Client: A tryptophan, the second of an adjacent pair, lies among the glutamates of this site on a DUF1033 family protein from Planococcus. What does an antibody Fv need here?

Target: MHEIFYTKGFEEPWWMLEGWEKDIRDQKSFDEFQEALAYFEERKKGMDQKFSSSKSKGQGAVAFWNEGDLAFCEECEENLQIYHGLLWTHNKKPINSF

Starting Fv: VH: EVQLVQSGAEVKKPGASVKVSCKASGYTFTNLVIHWVRQAPGQGLEWIGYIYPDDGKTTYRRKFQGRVTMTADTSTSTVYMELSSLRSEDTAVYYCARRRRSYTTLQYWGQGTLVTVSS VL: DVQVTQSPSSLSASVGDRVTITCRSSQSTDGGFGESAISWYLHKPGKAPQLLIYEESNRASGVPDRFSGSGSGTDFTLTISSLQPEDFATYYCQQYYDSLRTFGQGTKVEIK

Co-folded model of the target and the binder:
């Protein structure tokens, strides 16, 4: 099963740090690779238009942000950059390049 | 200010169990996992595992599987690590630790709890 | 389980010396997507471990530039370019992989 997550947090989505699931704001599941691919590329295209900066890791993880869009992280006692992420998994593992 | 405060030193006999507590403050307790790490005399640091206080899920290093149990009490913001069937090689300083929110690294550490196992 | 081996286990050095510590892991950081990272810590008795290097080569905030990290795949190095009195300690590499953490055995840096 393919899953595509939209995350909002203080780090890029590819780290999958302990408790990263709390940063999930939206997700969608697909049985077929081509359906997942089409959805992922459409979401990526839309987010490319909303954010000034982006970085990819492999074929299935992208971070998007606007420089200086900070929030106070009480657990860190500091202001941190907000990252918006797309993360694509297949059978609970991050998708790699084709 | 993030603080992790551990229970006091323990002396135990082989075959007994020990339960060490770690009270967290300065952040929302359920937001981040608590790790346990030990250091035996003259040895290096050894990661034991972690507990996620939000749902109580645990991950243990294979070596400790079956002997360690971690629990969390959200009403007191306290995690516990219990190690059973103690042996002399379990003599160590036991630390609880919390990750930095934005990095993989363990940034906040308790003061340590000495557990001594002797006959 | 990931295995992490440091070398040497101890060394003697003088203030001003260049010190190199190596770390080898059974889990490559170069393998596909599925994040793995090497960090370096300094530890003195009675104190909490202090982060020096994260993600193989990045200095943590407040860490002097005499500390540097390098490497990829399975082989990593911590270098102290000019050892200072406060640098006599035990150094650990740690691999993060799939939410698990494995410390190396440690390298004790002693005054000569």
């Amino acid at each position: 099963m393919h899953e595509i997550f939209y995350t909002k947090g203080f780090e890029e989505p590819w780290w999958m740090l302990e408790g990263w699931e709390k940063d999930i704001r939206d997700q969608k599941s697909f049985d077929e690779f081509q359906e997942a691919l089409a959805y992922f590329e459409e979401r990526k295209k839309g987010m490319d238009q909303k954010f000034s900066s982006s970085k990819s890791k492999g074929q299935g993880a992208v971070a998007f942000w606007n420089e200086g869009d900070l929030a106070f992280c009480e657990e860190c006692e500091e202001n941190l950059q907000i990252y918006h992420g797309l993360l694509w998994t297949h059978n609970k593992k991050p998708i790699n390049s084709f | 200010e993030v603080q992790l405060v551990q229970s006091g030193a323990e002396v135990k006999k082989p075959g007994a169990s020990v339960k060490v507590s770690c009270k967290a403050s300065g952040y929302t307790f359920t937001n981040l996992v608590i790790h346990w790490v030990r250091q035996a005399p003259g040895q290096g640091l050894e990661w034991i595992g972690y507990i996620y206080p939000d749902d109580g899920k645990t991950t243990y290093r294979r070596k400790f599987q079956g002997r360690v149990t971690m629990t969390a009490d959200t009403s007191t913001s306290t995690v516990y690590m219990e190690l059973s069937s103690l042996r002399s090689e379990d003599t160590a300083v036991y630390y609880c630790a919390r990750r930095r929110r934005s990095y993989t690294t363990l940034q906040y550490w308790g003061q340590g709890t000495l557990v001594t196992v002797s006959s | 389980d990931v295995q992490v081996t440091q070398s040497p286990s101890s060394l003697s050095a003088s203030v001003g010396d260049r010190v190199t510590i190596t770390c080898r892991s059974s889990q490559s950081t170069d393998g596909g997507f599925g994040e793995s990272a090497i960090s370096w810590y300094l530890h003195k008795p009675g104190k909490a471990p202090q982060l020096l290097i994260y993600e193989e080569s990045n200095r943590a905030s407040g860490v002097p530039d005499r500390f540097s990290g390098s490497g990829s795949g399975t082989d990593f190095t911590l270098t102290i370019s000019s050892l200072q009195p406060e640098d006599f300690a035990t150094y650990y590499c740690q691999q993060y992989y799939d939410s698990l953490r494995t410390f190396g055995q440690g390298t004790k840096v002693e005054i000569k």

Consultant: All structures and binding effects here come from computation, not measurement. HC and LC mark the antibody's heavy and light chains, unmarked residues are the target's, and numbering runs sequentially along each chain. Your tryptophan is Trp15, which both chains touch, while HC arginines pair with Glu11, Glu18 and Glu78.

Client: LC Ser99 only grazes Met16 and Glu18. What does LC S99G do?

Consultant: It is predicted to be harmless but no better, so the baseline, our best design so far, stays. Glycine still brushes Glu18, and the serine side chain probably contributes little.

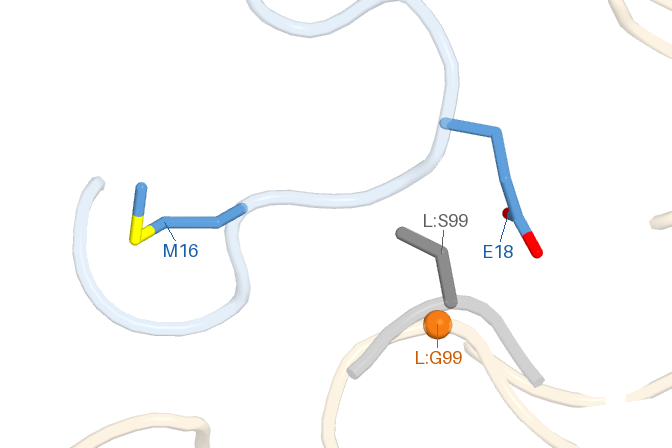
LC S99G near Met16 and Glu18, with the old side chain gray, the new one orange and target residues blue. In every panel, a dashed line is a polar contact in that particular model; only those that persist from model to model count as bonds in the text.

Client: LC Glu35 rests against Trp14 and Trp15 and forms a salt bridge with Lys57. How does LC E35A fare?

Consultant: It is superior by the score and becomes the baseline. Alanine touches the same residues without the bridge, and LC Asp98 gains one with Lys93. A small nonpolar group may suit the tryptophans better than a carboxylate.

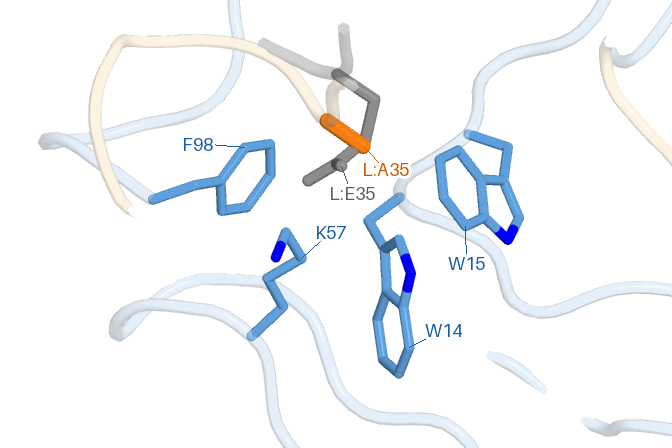
LC E35A beside Trp14, Trp15 and Lys57.

Client: And LC F33L, where phenylalanine leans on Asn96?

Consultant: The score is about level, so phenylalanine stays. Leucine also meets Asn96, suggesting the ring is dispensable. HC Tyr52 gains a hydrogen bond to Lys22, while the Lys93 bridge goes.

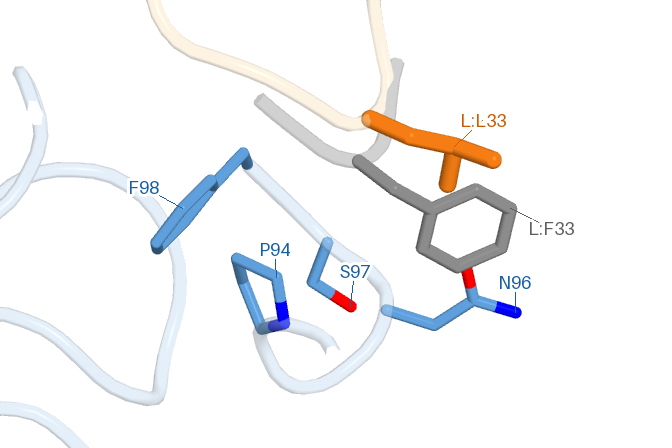
LC F33L near Pro94 and Asn96.

Client: One trial combines HC N31D and HC Y103Q. The asparagine hydrogen-bonds to Glu75, and the tyrosine lies against Trp15. What happens?

Consultant: The pair is far superior by the score, and both carry forward. HC Asp31 bridges to Lys22, HC Arg98 gains a salt bridge with Glu75, and HC Gln103 just skims Leu17. Better charge pairing may explain it, but neither mutation can be credited alone.

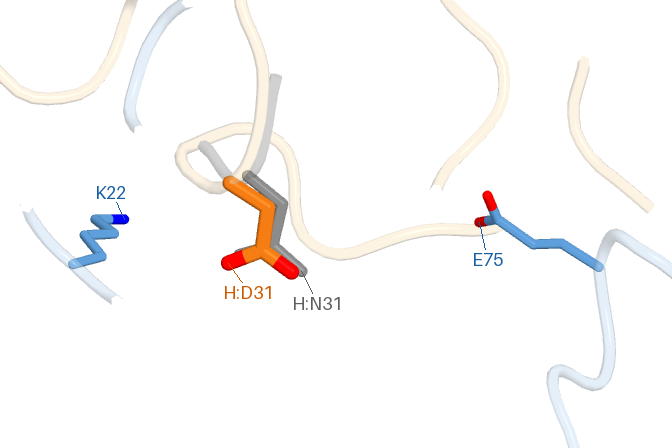
HC N31D with Lys22 and Glu75.

Client: What about HC S102N with LC A37I? The serine contacts Phe10 and Leu80, the alanine Trp15.

Consultant: Together they are predicted to be harmful and are dropped. Both replacements keep those contacts, but LC Tyr96 loses its packing and hydrogen bond with Trp15. Added bulk at either position may be responsible.

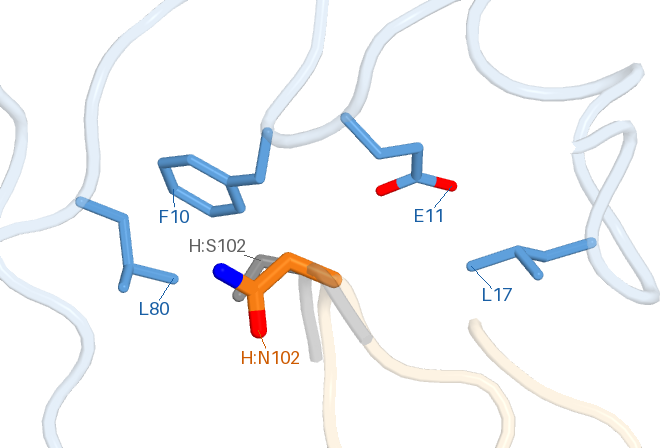
HC S102N among Phe10, Glu11, Leu17 and Leu80.

Client: Suppose only that serine by Phe10 and Leu80 changes, as HC S102V?

Consultant: That is inferior by the score. Valine adds contact with Cys76, but among other shifts, the bridges from HC Asp54 to Lys22 and HC Arg99 to Glu11 disappear. A branched side chain may crowd this loop, CDR-H3.

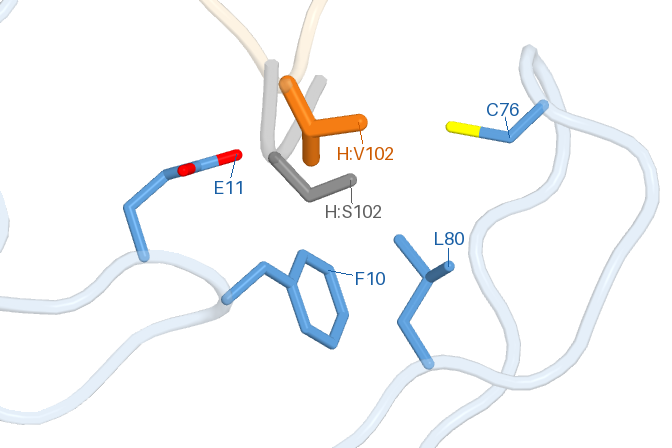
HC S102V with Phe10, Glu11, Cys76 and Leu80.

Client: HC Tyr27 hardly reaches Glu75. Does HC Y27T matter?

Consultant: It is predicted to be harmful. Threonine is just as marginal, but HC Val2 leaves Glu75, and HC Arg101 trades Glu75 for Glu11 and Asp23. The ring perhaps supports the antibody's own loops.

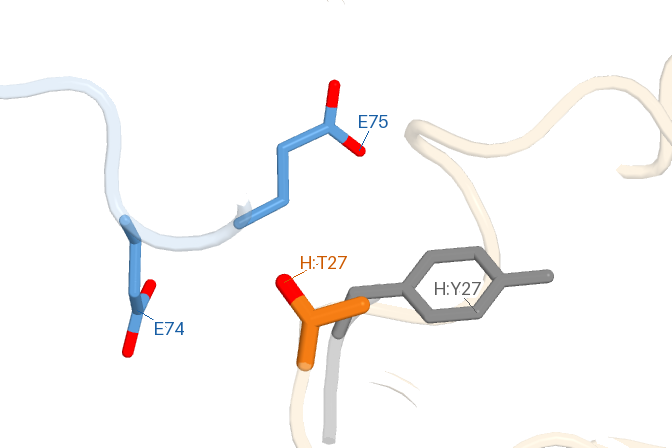
HC Y27T near Glu74 and Glu75.

Client: HC Arg99 bridges Glu11 and Glu18 and lies along Leu17. What follows from HC R99L?

Consultant: The design is far inferior by the score. Leucine keeps only a faint contact with Glu18, probably leaving these acids short of a positive partner.

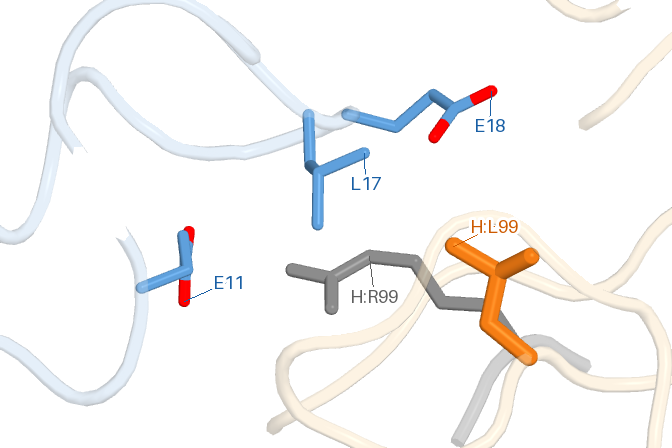
HC R99L with Glu11, Leu17 and Glu18.

Client: LC Ala35 currently sits against Trp14 and Trp15. How about LC A35Y?

Consultant: Tyrosine is predicted to be harmful, so alanine remains. It touches both tryptophans and Lys57, so lost contacts don't explain this. Since glutamate also trails alanine, small size seems preferred.

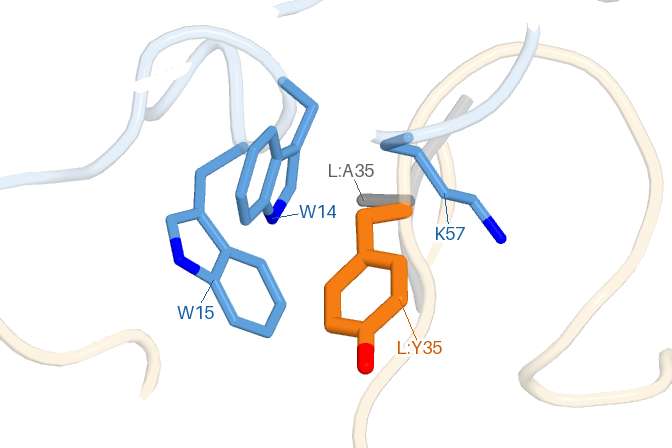
LC A35Y beside Trp14, Trp15 and Lys57.

Client: And HC G26Q, at a glycine in glancing contact with Glu75?

Consultant: By the score, it is inferior. Glutamine finds no lasting partner, and contacts shift both ways elsewhere without clearly explaining the result. The backbone may need glycine's flexibility.

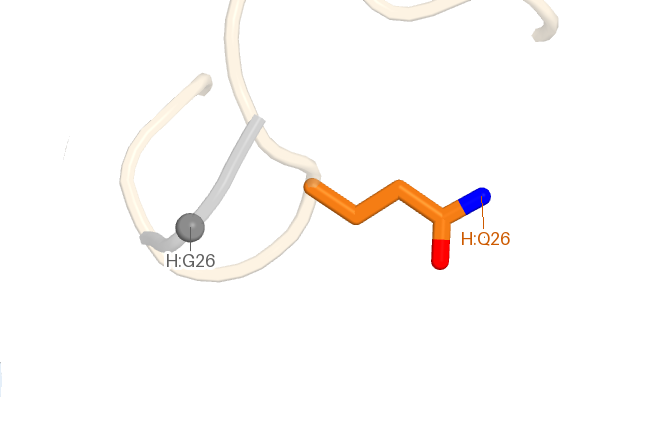
HC G26Q with the old binder laid onto the new pose and no target residue near enough to draw.

Client: What does HC S102G do to the serine's place against Phe10 and Leu80?

Consultant: It is predicted to be helpful and joins the baseline. That packing gives way to a backbone hydrogen bond with Glu11, although HC Asp54 loses its bridge to Lys22 and HC Arg99 its bridge to Glu18. Having no side chain may let the backbone approach, consistent with valine faring worse.

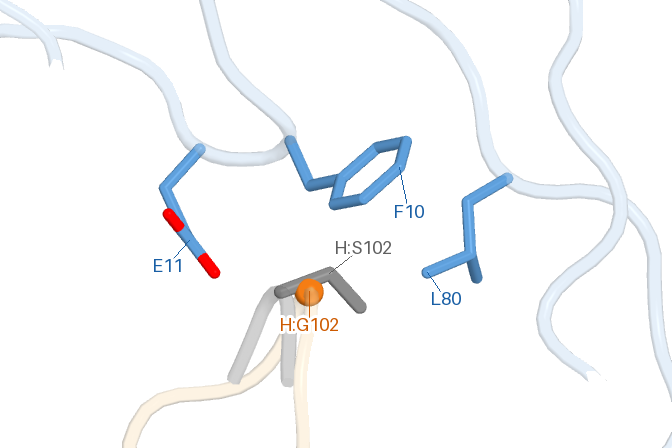
HC S102G with Phe10, Glu11 and Leu80.

Client: In this baseline, HC Arg99 pairs with Glu11 and touches Leu17. How does HC R99L do here?

Consultant: Again it is predicted to be harmful. Leucine scarcely meets Glu18, and HC Gly102 loses its bond to Glu11. Arginine may help position the loop as well as supply charge.

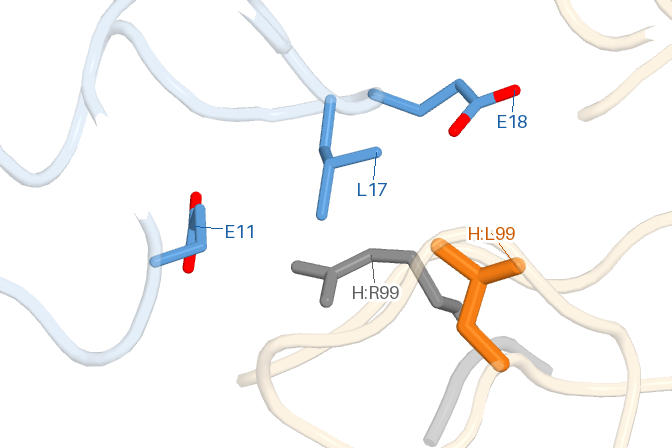
HC R99L near Glu11, Leu17 and Glu18.

Client: Take HC R99N with LC S36M, replacing that partner of Glu11 and Leu17 and a serine that brushes Trp15.

Consultant: The combination is inferior by the score. Asparagine holds no stable target contact, and methionine only grazes Trp15. The missing charge is a likely cause, though this trial cannot separate the mutations.

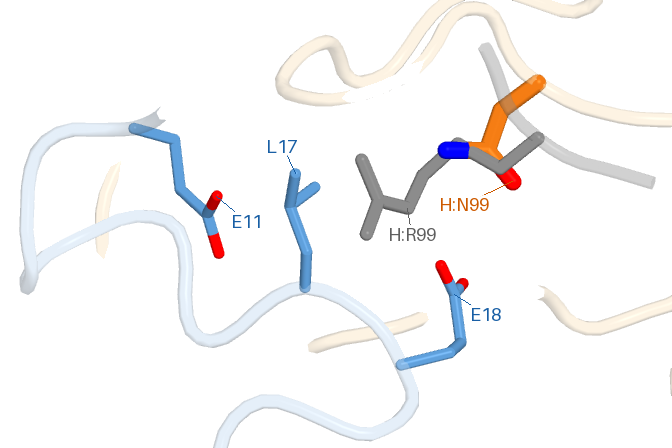
HC R99N with Glu11, Leu17 and Glu18.

Client: HC Val33 rests on Glu18. What comes of HC V33A?

Consultant: Alanine is superior by the score and is kept. It still touches Glu18, which gains a hydrogen bond from HC His35 and regains its bridge with HC Arg99. Lys22 recovers its HC Asp54 bridge but loses a bond to the HC Thr30 backbone. The smaller side chain probably gives Glu18 room to settle.

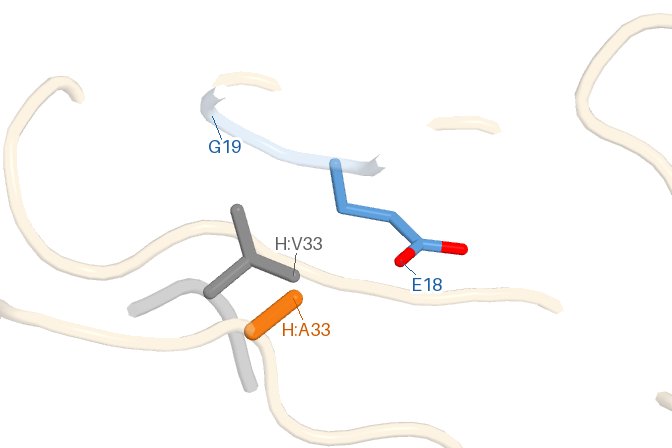
HC V33A beside Glu18 and Gly19.

Client: With HC Arg99 again bridging Glu11 and Glu18 beside Leu17, what about HC R99W?

Consultant: This mutation is predicted to be harmful. Tryptophan contacts Glu11 and Leu17 but forms no salt bridges, and HC His35 lets go of Glu18. Packing apparently cannot replace the charge.

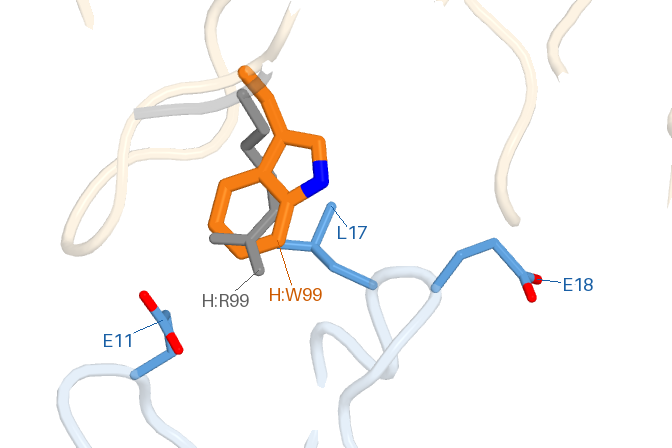
HC R99W with Glu11, Leu17 and Glu18.

Client: Which design is best overall?

Consultant: The one carrying LC E35A with HC N31D, V33A, S102G and Y103Q. It is far superior to the start by the score, and its interface is predicted with confidence.

Final Fv: VH: EVQLVQSGAEVKKPGASVKVSCKASGYTFTDLAIHWVRQAPGQGLEWIGYIYPDDGKTTYRRKFQGRVTMTADTSTSTVYMELSSLRSEDTAVYYCARRRRGQTTLQYWGQGTLVTVSS VL: DVQVTQSPSSLSASVGDRVTITCRSSQSTDGGFGASAISWYLHKPGKAPQLLIYEESNRASGVPDRFSGSGSGTDFTLTISSLQPEDFATYYCQQYYDSLRTFGQGTKVEIK

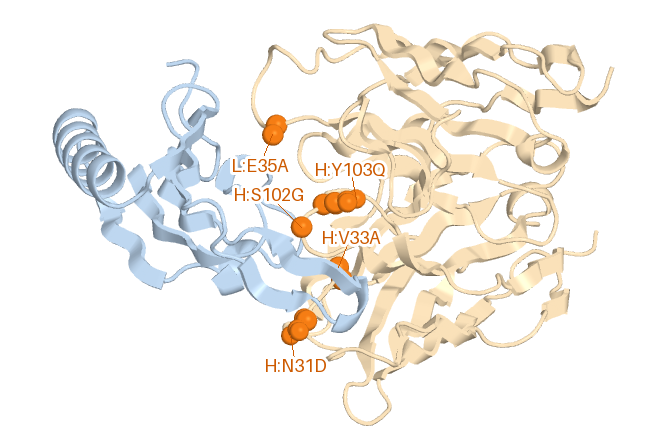
The final complex, with the target pale blue, the binder pale orange and side chains that differ from the start as orange spheres.

Client: So what does this target want?

Consultant: The predictions favor positive charge facing its glutamates. The clearest case is HC Arg99, pairing with Glu11 and Glu18. Though never varied, HC Arg98 and HC Arg101 bridge to Glu75, HC Arg100 to Glu78, and LC Arg101 to Glu18. Likewise, HC Asp54 and LC Asp98 answer Lys22 and Lys93, while LC Tyr96 and HC Thr104 cover Trp15 and Leu17.

Around those contacts they favor small residues: alanine at LC 35 against the tryptophans, alanine at HC 33 beside Glu18, and glycine at HC 102 by Glu11. HC Asp31 and HC Gln103 are favored as a pair. Avoid enlarging the small positions, removing the charge at HC 99, or assuming HC Gly26 and HC Tyr27 are free to change because they hardly meet the target.